# Mutations in an antibody Fv directed at human RBM26

The binder covered a surface of human RNA-binding protein 26 (RBM26) made mostly of a long loop and the strand that followed it. An arginine and a phenylalanine sat side by side in the loop, with aliphatic residues and lysines elsewhere in the patch.

Target sequence: TKLELRKVPPELNNISKLNEHFSRFGTLVNLQVAYNGDPEGALIQFATYEEAKKAISSTEAVLNNRFIKVYWHRE

Starting Fv: VH: QVQLQESGAGLVKPSETLSLTCGVAGGSFSSYYWSWIRQPPGKGLEWIGEIYHSGSTNYNPSLKSRVTISVDTSKSQFSLKLSSVTAADTAVYYCARNPFYSYTDVGWFDYWGQGTLVTVSS VL: DIQMTQSPSILSASVGDRVTITCRASQSIDSWLAWYQQKPGKAPTLVIYDASSLESGVPSRFSGTESGTEFTLTISSLQPDDFATYYCQQYDRYPYTFGQGTKLEIK

Co-folded model of the target and the binder:
Amino acid sequence: TKLELRKVPPELNNISKLNEHFSRFGTLVNLQVAYNGDPEGALIQFATYEEAKKAISSTEAVLNNRFIKVYWHRE
Amino acid sequence: QVQLQESGAGLVKPSETLSLTCGVAGGSFSSYYWSWIRQPPGKGLEWIGEIYHSGSTNYNPSLKSRVTISVDTSKSQFSLKLSSVTAADTAVYYCARNPFYSYTDVGWFDYWGQGTLVTVSS
Amino acid sequence: DIQMTQSPSILSASVGDRVTITCRASQSIDSWLAWYQQKPGKAPTLVIYDASSLESGVPSRFSGTESGTEFTLTISSLQPDDFATYYCQQYDRYPYTFGQGTKLEIK
């Protein structure tokens, strides 16, 4: 399922950086930077719900920045 | 209940390094960031930086070139070193805890140490 | 950096008064704002987080509201224990920044 990131610093909002953090929780099937026209936004899609749940429940800051927010994506 | 206590020298000479340690009792180091915050006498608060138990740090850009924060999880301690001090660095220094329960439960300081005055003087 | 501007700098009031302290952010910070109380010689203590959520153990006479980039701390009926300096703090982005403080004094 899909997670939505907000407030990603634009200089770090790239596929390589986000993949470094999120691939440790599971298999990424989709990764979109600057999601929905927001240079600070991203969409992360895992192969399974359990992988996505593991990622959103993590106590590890995304890109060492605690203000990067992770939400369940609403279609 | 968690308790934080600052320790270190209260007087530091100009151009030398200010060094403080914060001891943490009564709680886990995980799920929290540990910060240093200072307050010059009669003035407001300035965040210096933070550290996670992994050793990951974030620093206030205004101080970044002079600040090192480190952690010793085996002793439940974290420390501050501020190099090349001047009279402008005279302040009460606080250590503080910042929760990280979820990606949306971050950013406030729920527990503070009592503070320690550090004076920079010849 | 996000600048936090508090007003007033000093507020004189009597026990029983309703008091309001304002904090304005230089740009949008959503609800990522905390209020702290600091008494002389002591560390700050958390009163409000997420703009309007009351910290555990804080009396219900304290409340927080927001409108745009303006945040308000209200004490509905001032008690002797409430005379202190109050600071707002944003946590929308690094670095954390604080307002300059509002000293609440007995009239």
């Amino acid at each position: 399922t899909k997670l939505e990131l907000r407030k990603v610093p634009p200089e770090l909002n790239n596929i390589s950086k986000l993949n470094e953090h999120f691939s440790r929780f599971g298999t990424l099937v989709n990764l979109q930077v600057a999601y929905n026209g927001d240079p600070e936004g991203a969409l992360i899609q895992f192969a399974t719900y359990e992988e996505a749940k593991k990622a959103i429940s993590s106590t590890e800051a995304v890109l060492n920045n605690r203000f990067i927010k992770v939400y369940w994506h609403r279609e | 209940q968690v308790q934080l206590q600052e320790s270190g020298a209260g007087l530091v000479k100009p151009s030398e390094t200010l060094s403080l340690t914060c001891g943490v009792a009564g709680g886990s180091f995980s799920s929290y960031y540990w910060s240093w915050i200072r307050q010059p006498p009669g003035k407001g608060l300035e965040w210096i930086g933070e550290i996670y138990h992994s050793g990951s740090t974030n620093y206030n850009p205004s101080l970044k070139s002079r600040v090192t924060i480190s952690v010793d999880t085996s002793k439940s301690q974290f420390s501050l070193k501020l190099s090349s001090v001047t009279a402008a660095d005279t302040a009460v220094y606080y250590c503080a805890r910042n929760p990280f329960y979820s990606y949306t439960d971050v950013g406030w300081f729920d527990y503070w140490g009592q503070g320690t005055l550090v004076t920079v003087s010849s | 950096d996000i600048q936090m501007t508090q007003s007033p700098s000093i507020l004189s009031a009597s026990v029983g008064d309703r008091v309001t302290i304002t904090c304005r952010a230089s740009q949008s910070i959503d609800s990522w704002l905390a209020w702290y109380q600091q008494k002389p010689g002591k560390a700050p203590t958390l009163v409000i987080y997420d703009a309007s959520s009351l910290e555990s153990g804080v009396p219900s006479r304290f409340s927080g509201t927001e409108s745009g980039t303006e945040f308000t701390l209200t004490i509905s009926s001032l008690q002797p224990d409430d005379f202190a300096t109050y600071y707002c703090q944003q946590y929308d982005r690094y670095p954390y920044t604080f307002g300059q403080g509002t000293k609440l004094e007995i009239k």

All structures and mutation effects were computed, and none was measured experimentally. Binder residues are marked HC (heavy chain) or LC (light chain) and numbered sequentially along each chain; unmarked residues belong to the target.

In the starting model, HC Tyr33, HC Glu50, HC Asn98, HC Phe100 and LC Tyr96 surrounded target Arg66, while the CDR-L3 tyrosines rested against Phe67. HC Tyr103 lay among Ile56, Glu60, Val62 and Val70. Each design was built on and compared with the baseline, meaning the best design up to that point.

## HC valine 106 to aspartate

The HC valine 106 to aspartate substitution was roughly neutral for predicted affinity, and the baseline stood. This CDR-H3 valine had only grazed Arg66 and Lys69. A carboxylate might have paired with either, but the mutant could not be placed reliably, so there was no evidence that it did.

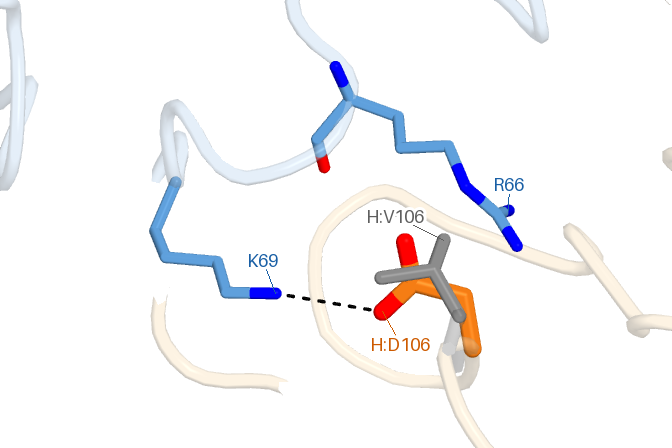
HC valine 106 to aspartate near Arg66 and Lys69, with the old side chain gray, the new one orange and target residues blue. Only one of the repeated predictions is pictured each time, with dashes for its possible hydrogen bonds; the discussion ignores those that don't recur across predictions.

## LC tyrosine 94 to tryptophan

The binder with LC tyrosine 94 to tryptophan approximately matched the baseline in the prediction and was not kept. The CDR-L3 tyrosine had lain against Asn65 and Phe67 and hydrogen-bonded to the Arg66 backbone. Tryptophan leaned on Arg66 and Phe67 without that bond. The heavy chain gained some packing but lost hydrogen bonds to Asn64 and Arg66, so the changes may have cancelled.

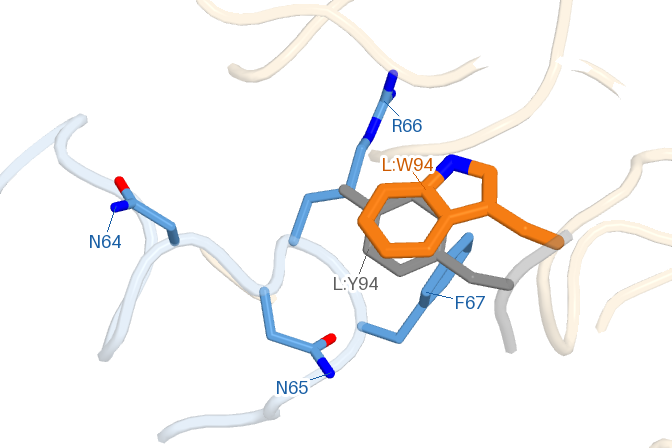
LC tyrosine 94 to tryptophan, with target Asn64, Asn65, Arg66 and Phe67.

## HC valine 106 to threonine

With HC valine 106 to threonine in place, the binder was predicted to outperform the baseline by a wide margin, and the mutation was carried forward. Where valine had merely brushed the target, threonine hydrogen-bonded to Arg66 and touched Phe67. New hydrogen bonds also joined the HC Tyr103 backbone to Lys69 and LC Tyr94 to Arg66, while HC Asn58 lost its bond to Asn64. Threonine keeps the branched shape of valine but swaps a methyl for a hydroxyl, which probably gave the arginine a polar partner without demanding more room.

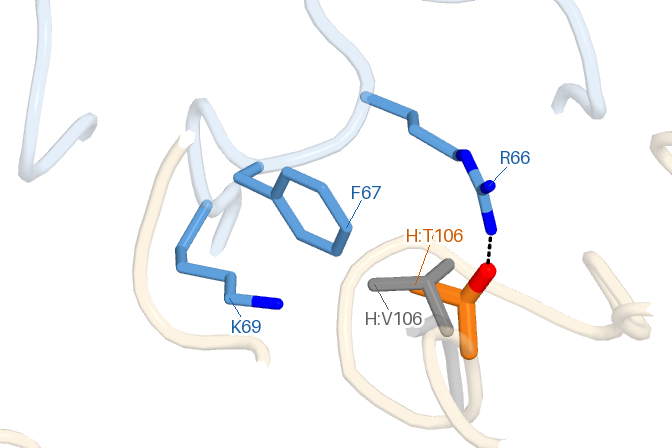
HC valine 106 to threonine, with target Arg66, Phe67 and Lys69.

## HC asparagine 98 to glutamine and LC aspartate 30 to tryptophan

Together, HC asparagine 98 to glutamine and LC aspartate 30 to tryptophan sharply reduced predicted affinity, and both were dropped. In the baseline, the CDR-H3 asparagine hydrogen-bonded to Arg66 and the CDR-L1 aspartate formed a salt bridge with Lys7. The double mutant had no dependable binding geometry. The longer amide may have fitted poorly, or replacing a charge with a bulky ring may have been costly, but the two effects were not separated.

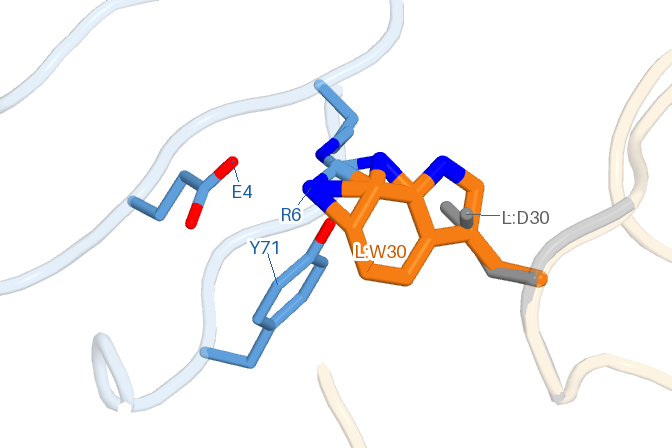
LC aspartate 30 to tryptophan, with the baseline overlaid on the new pose and target Glu4, Arg6 and Tyr71 drawn.

## HC phenylalanine 100 to leucine and LC tyrosine 91 to glutamate

The binder with HC phenylalanine 100 to leucine and LC tyrosine 91 to glutamate fell far below the baseline in the calculation and was set aside. The CDR-H3 phenylalanine had spanned Thr59, Glu60, Ala61 and Arg66, and the CDR-L3 tyrosine had covered Phe67. The new pose was too uncertain to read. Losing flat aromatic surface or putting a charge beside Phe67 could each have contributed.

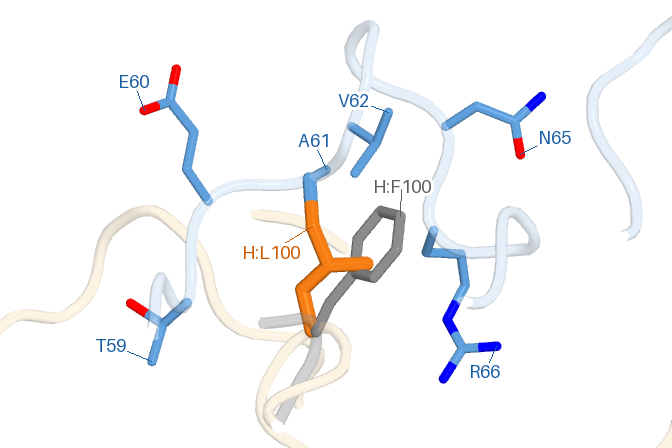
HC phenylalanine 100 to leucine, with the baseline overlaid on the new pose near target Thr59, Glu60, Ala61 and Arg66.

## HC serine 31 to asparagine and HC asparagine 98 to serine

With HC serine 31 to asparagine and HC asparagine 98 to serine in place, the modelled binder outperformed the baseline and replaced it. In CDR-H1, serine had made no consistent contact, whereas asparagine reached Thr59 to pack and form a hydrogen bond. The smaller HC Ser98 preserved the bond to Arg66. HC Asn58 regained the Asn64 backbone and HC Tyr103 spread onto Ser58 and Ala61, although LC Tyr94 lost a bond to Arg66. Either the added reach or the extra room beside the arginine could have helped.

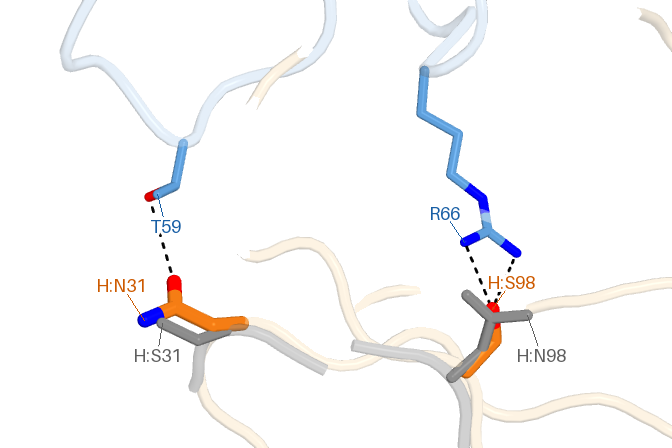
HC serine 31 to asparagine and HC asparagine 98 to serine, with target Thr59 and Arg66.

## HC asparagine 31 to serine and HC tyrosine 103 to phenylalanine

Combining HC asparagine 31 to serine with HC tyrosine 103 to phenylalanine greatly lowered computed affinity, so the baseline was retained. HC Ser31 gave up the hold on Thr59. The CDR-H3 tyrosine had packed broadly and hydrogen-bonded to the Glu60 backbone, yet phenylalanine found no lasting contact. The loop appeared to shift: HC Phe100 left Thr59 and Glu60, while HC Asp105 formed a salt bridge with Lys69. The tyrosine hydroxyl may have anchored the ring, though the second mutation left that unproven.

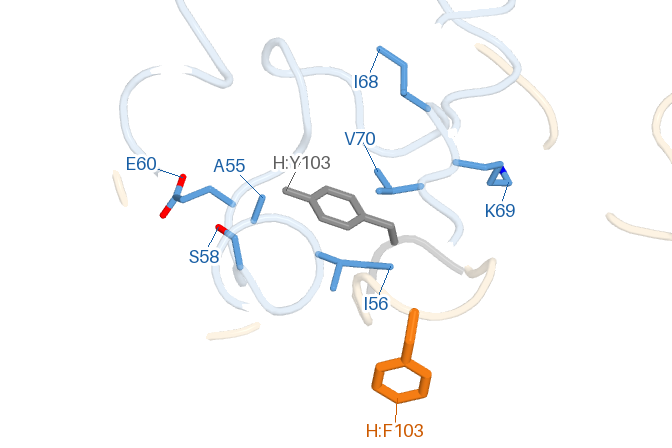
HC tyrosine 103 to phenylalanine, with target Ile56, Ser58, Glu60, Lys69 and Val70.

## HC tyrosine 103 to valine

The binder with HC tyrosine 103 to valine was predicted to underperform the baseline severely and was discarded. Valine kept the bond from its backbone to Lys69 and touched Lys69 and Val70, but no longer reached Ile56, Ser58, Glu60, Ala61 or Val62. This single mutation suggested that the site needed a long side chain with a polar tip, and that hydrophobicity alone was insufficient.

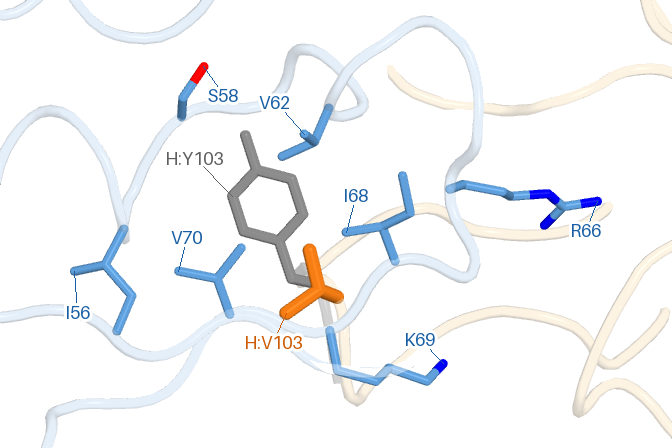
HC tyrosine 103 to valine, with target Ile56, Ser58, Val62, Lys69 and Val70.

## HC asparagine 31 to serine and HC glutamate 50 to methionine

With HC asparagine 31 to serine and HC glutamate 50 to methionine in place, predicted binding was much poorer than the baseline's, and neither was kept. The asparagine had engaged Thr59, and the CDR-H2 glutamate had formed a salt bridge with Arg66. No trustworthy pose emerged. Leaving an enclosed arginine without its countercharge was a plausible cause, but methionine was not tested alone.

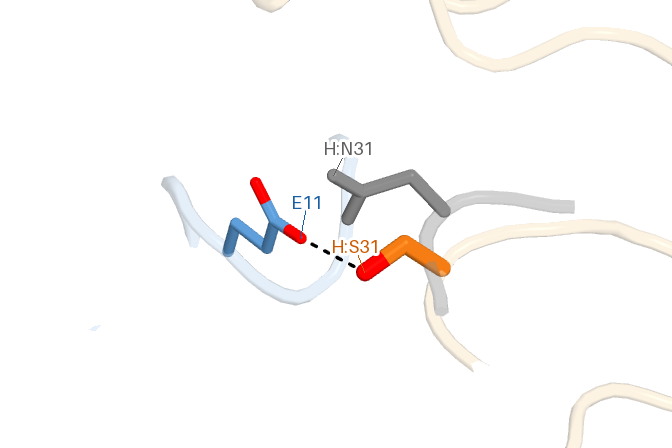
HC asparagine 31 to serine, with the baseline overlaid on the new pose and target Glu11 drawn.

## LC aspartate 30 to tyrosine

The LC aspartate 30 to tyrosine substitution strongly reduced expected affinity and was rejected. The salt bridge with Lys7 disappeared, and the ring found no stable partner. Across the interface, HC Asn31 and HC Phe100 both let go of Thr59, though other heavy-chain contacts formed with Ser58, Glu60 and Asn64. The penalty may therefore have reflected a shift of the binder as well as the missing charge.

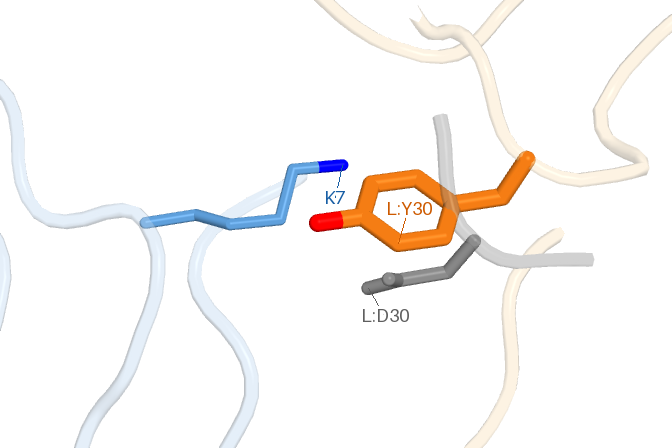
LC aspartate 30 to tyrosine, with target Lys7.

## LC tyrosine 96 to valine

The binder with LC tyrosine 96 to valine was predicted to outbind the baseline and took its place. This CDR-L3 tyrosine had hydrogen-bonded to Arg66 and rested on Phe67. Valine kept only the Phe67 contact, and HC Thr104 lost its packing against Lys69. The contacts did not explain the gain, although a smaller side chain might have eased crowding around an arginine that already had several partners.

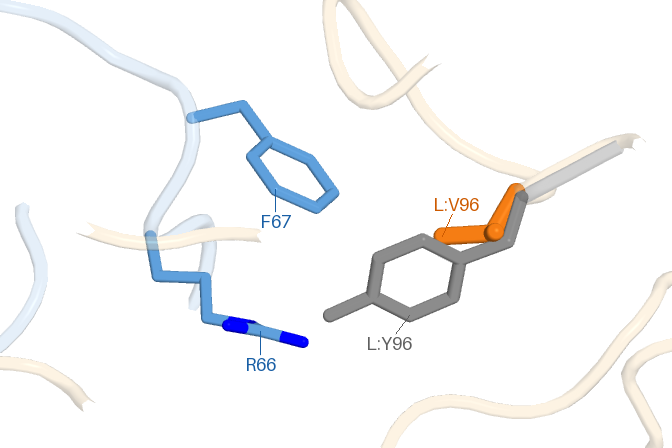
LC tyrosine 96 to valine, with target Arg66 and Phe67.

## LC arginine 93 to serine

With LC arginine 93 to serine in place, the binder was computed to be about level with the baseline, which remained unchanged. The CDR-L3 arginine had formed a salt bridge with Glu40 while sitting near the like charge of Lys7. Serine only skimmed Phe67, so an attraction and a repulsion were removed together and perhaps offset each other. At Lys69, HC Thr104 packing returned and the HC Tyr103 backbone bond was lost.

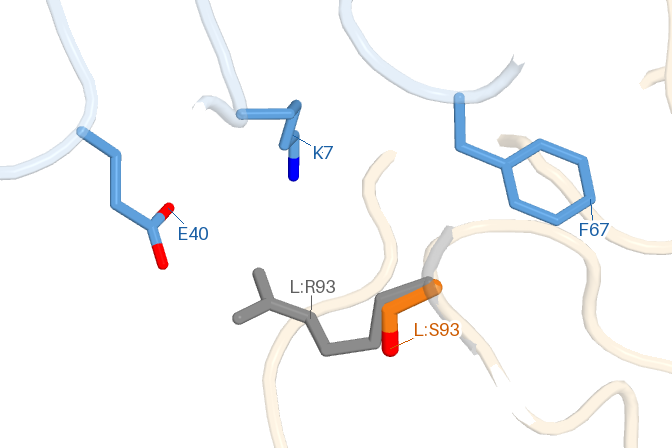
LC arginine 93 to serine, with target Lys7, Glu40 and Phe67.

## LC tryptophan 32 to tyrosine

The LC tryptophan 32 to tyrosine substitution left modelled affinity essentially unchanged and was not adopted. Both rings lay against Lys69 from CDR-L1, suggesting that either aromatic face could support the lysine's long side chain. HC Thr104 and HC Thr106 gained packing, while the HC Tyr103 backbone lost its bond to Lys69.

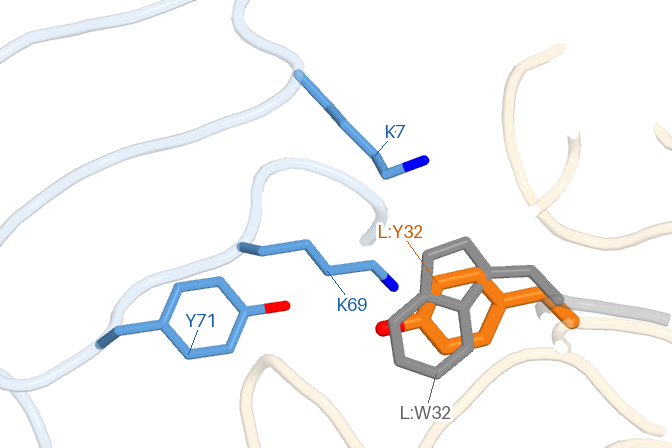
LC tryptophan 32 to tyrosine, with target Lys7, Lys69 and Tyr71.

## LC aspartate 30 to tyrosine alongside LC Val96

The binder with LC aspartate 30 to tyrosine, now in the presence of LC Val96, roughly matched the baseline in predicted binding and was not retained. This time the ring settled against Lys7 in place of the salt bridge, no Thr59 contact was lost, and HC Thr104 met Lys69. Packing apparently could substitute for charge pairing here. The earlier large penalty thus seemed to depend on the surrounding sequence or pose.

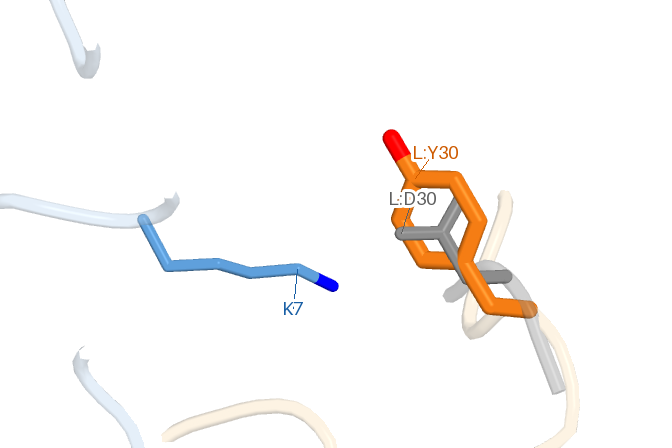
LC aspartate 30 to tyrosine, drawn with target Lys7.

## The resulting design

The best design carried HC serine 31 to asparagine, HC asparagine 98 to serine, HC valine 106 to threonine and LC tyrosine 96 to valine. It ranked far above the start in the predictions, with a confidently modelled interface.

Final Fv: VH: QVQLQESGAGLVKPSETLSLTCGVAGGSFSNYYWSWIRQPPGKGLEWIGEIYHSGSTNYNPSLKSRVTISVDTSKSQFSLKLSSVTAADTAVYYCARSPFYSYTDTGWFDYWGQGTLVTVSS VL: DIQMTQSPSILSASVGDRVTITCRASQSIDSWLAWYQQKPGKAPTLVIYDASSLESGVPSRFSGTESGTEFTLTISSLQPDDFATYYCQQYDRYPVTFGQGTKLEIK

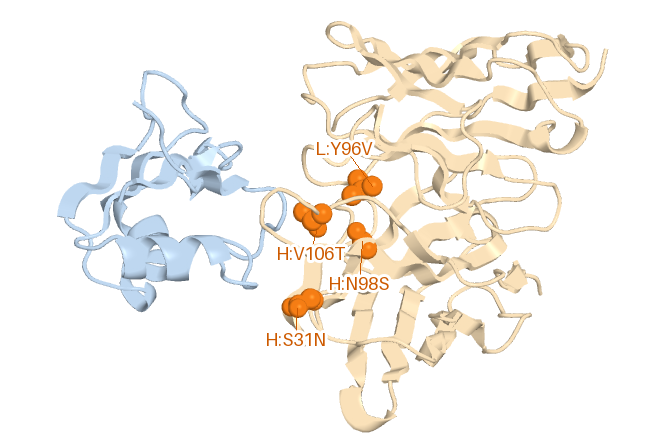
The whole complex, with the target pale blue, the binder pale orange and side chains differing from the start as orange spheres.

## What the predictions favored

The predictions favored enclosing target Arg66 with an acid at HC 50, aromatic rings at HC 33 and HC 100, and small hydroxyl-bearing side chains at HC 98 and HC 106. Among these, only the benefit of HC Thr106 was isolated. They also favored tyrosine at HC 103, reaching across Ile56, Val62 and Val70 to the Glu60 backbone. Asparagine at HC 31, against Thr59, was supported only in combination.

On the light chain, the preferred model covered Phe67 with tyrosines at LC 91 and LC 94 and a compact valine at LC 96. Aspartates at LC 30 and LC 92 met Lys7, and aspartate was the safer choice at LC 30. Alternative aromatics were tolerated at LC 32 and LC 94, as was serine at LC 93.

The clearest change to avoid was shortening HC Tyr103. Paired mutations also argued, less directly, against removing its hydroxyl, neutralizing HC Glu50, lengthening HC 98, or giving up the rings at HC 100 and LC 91.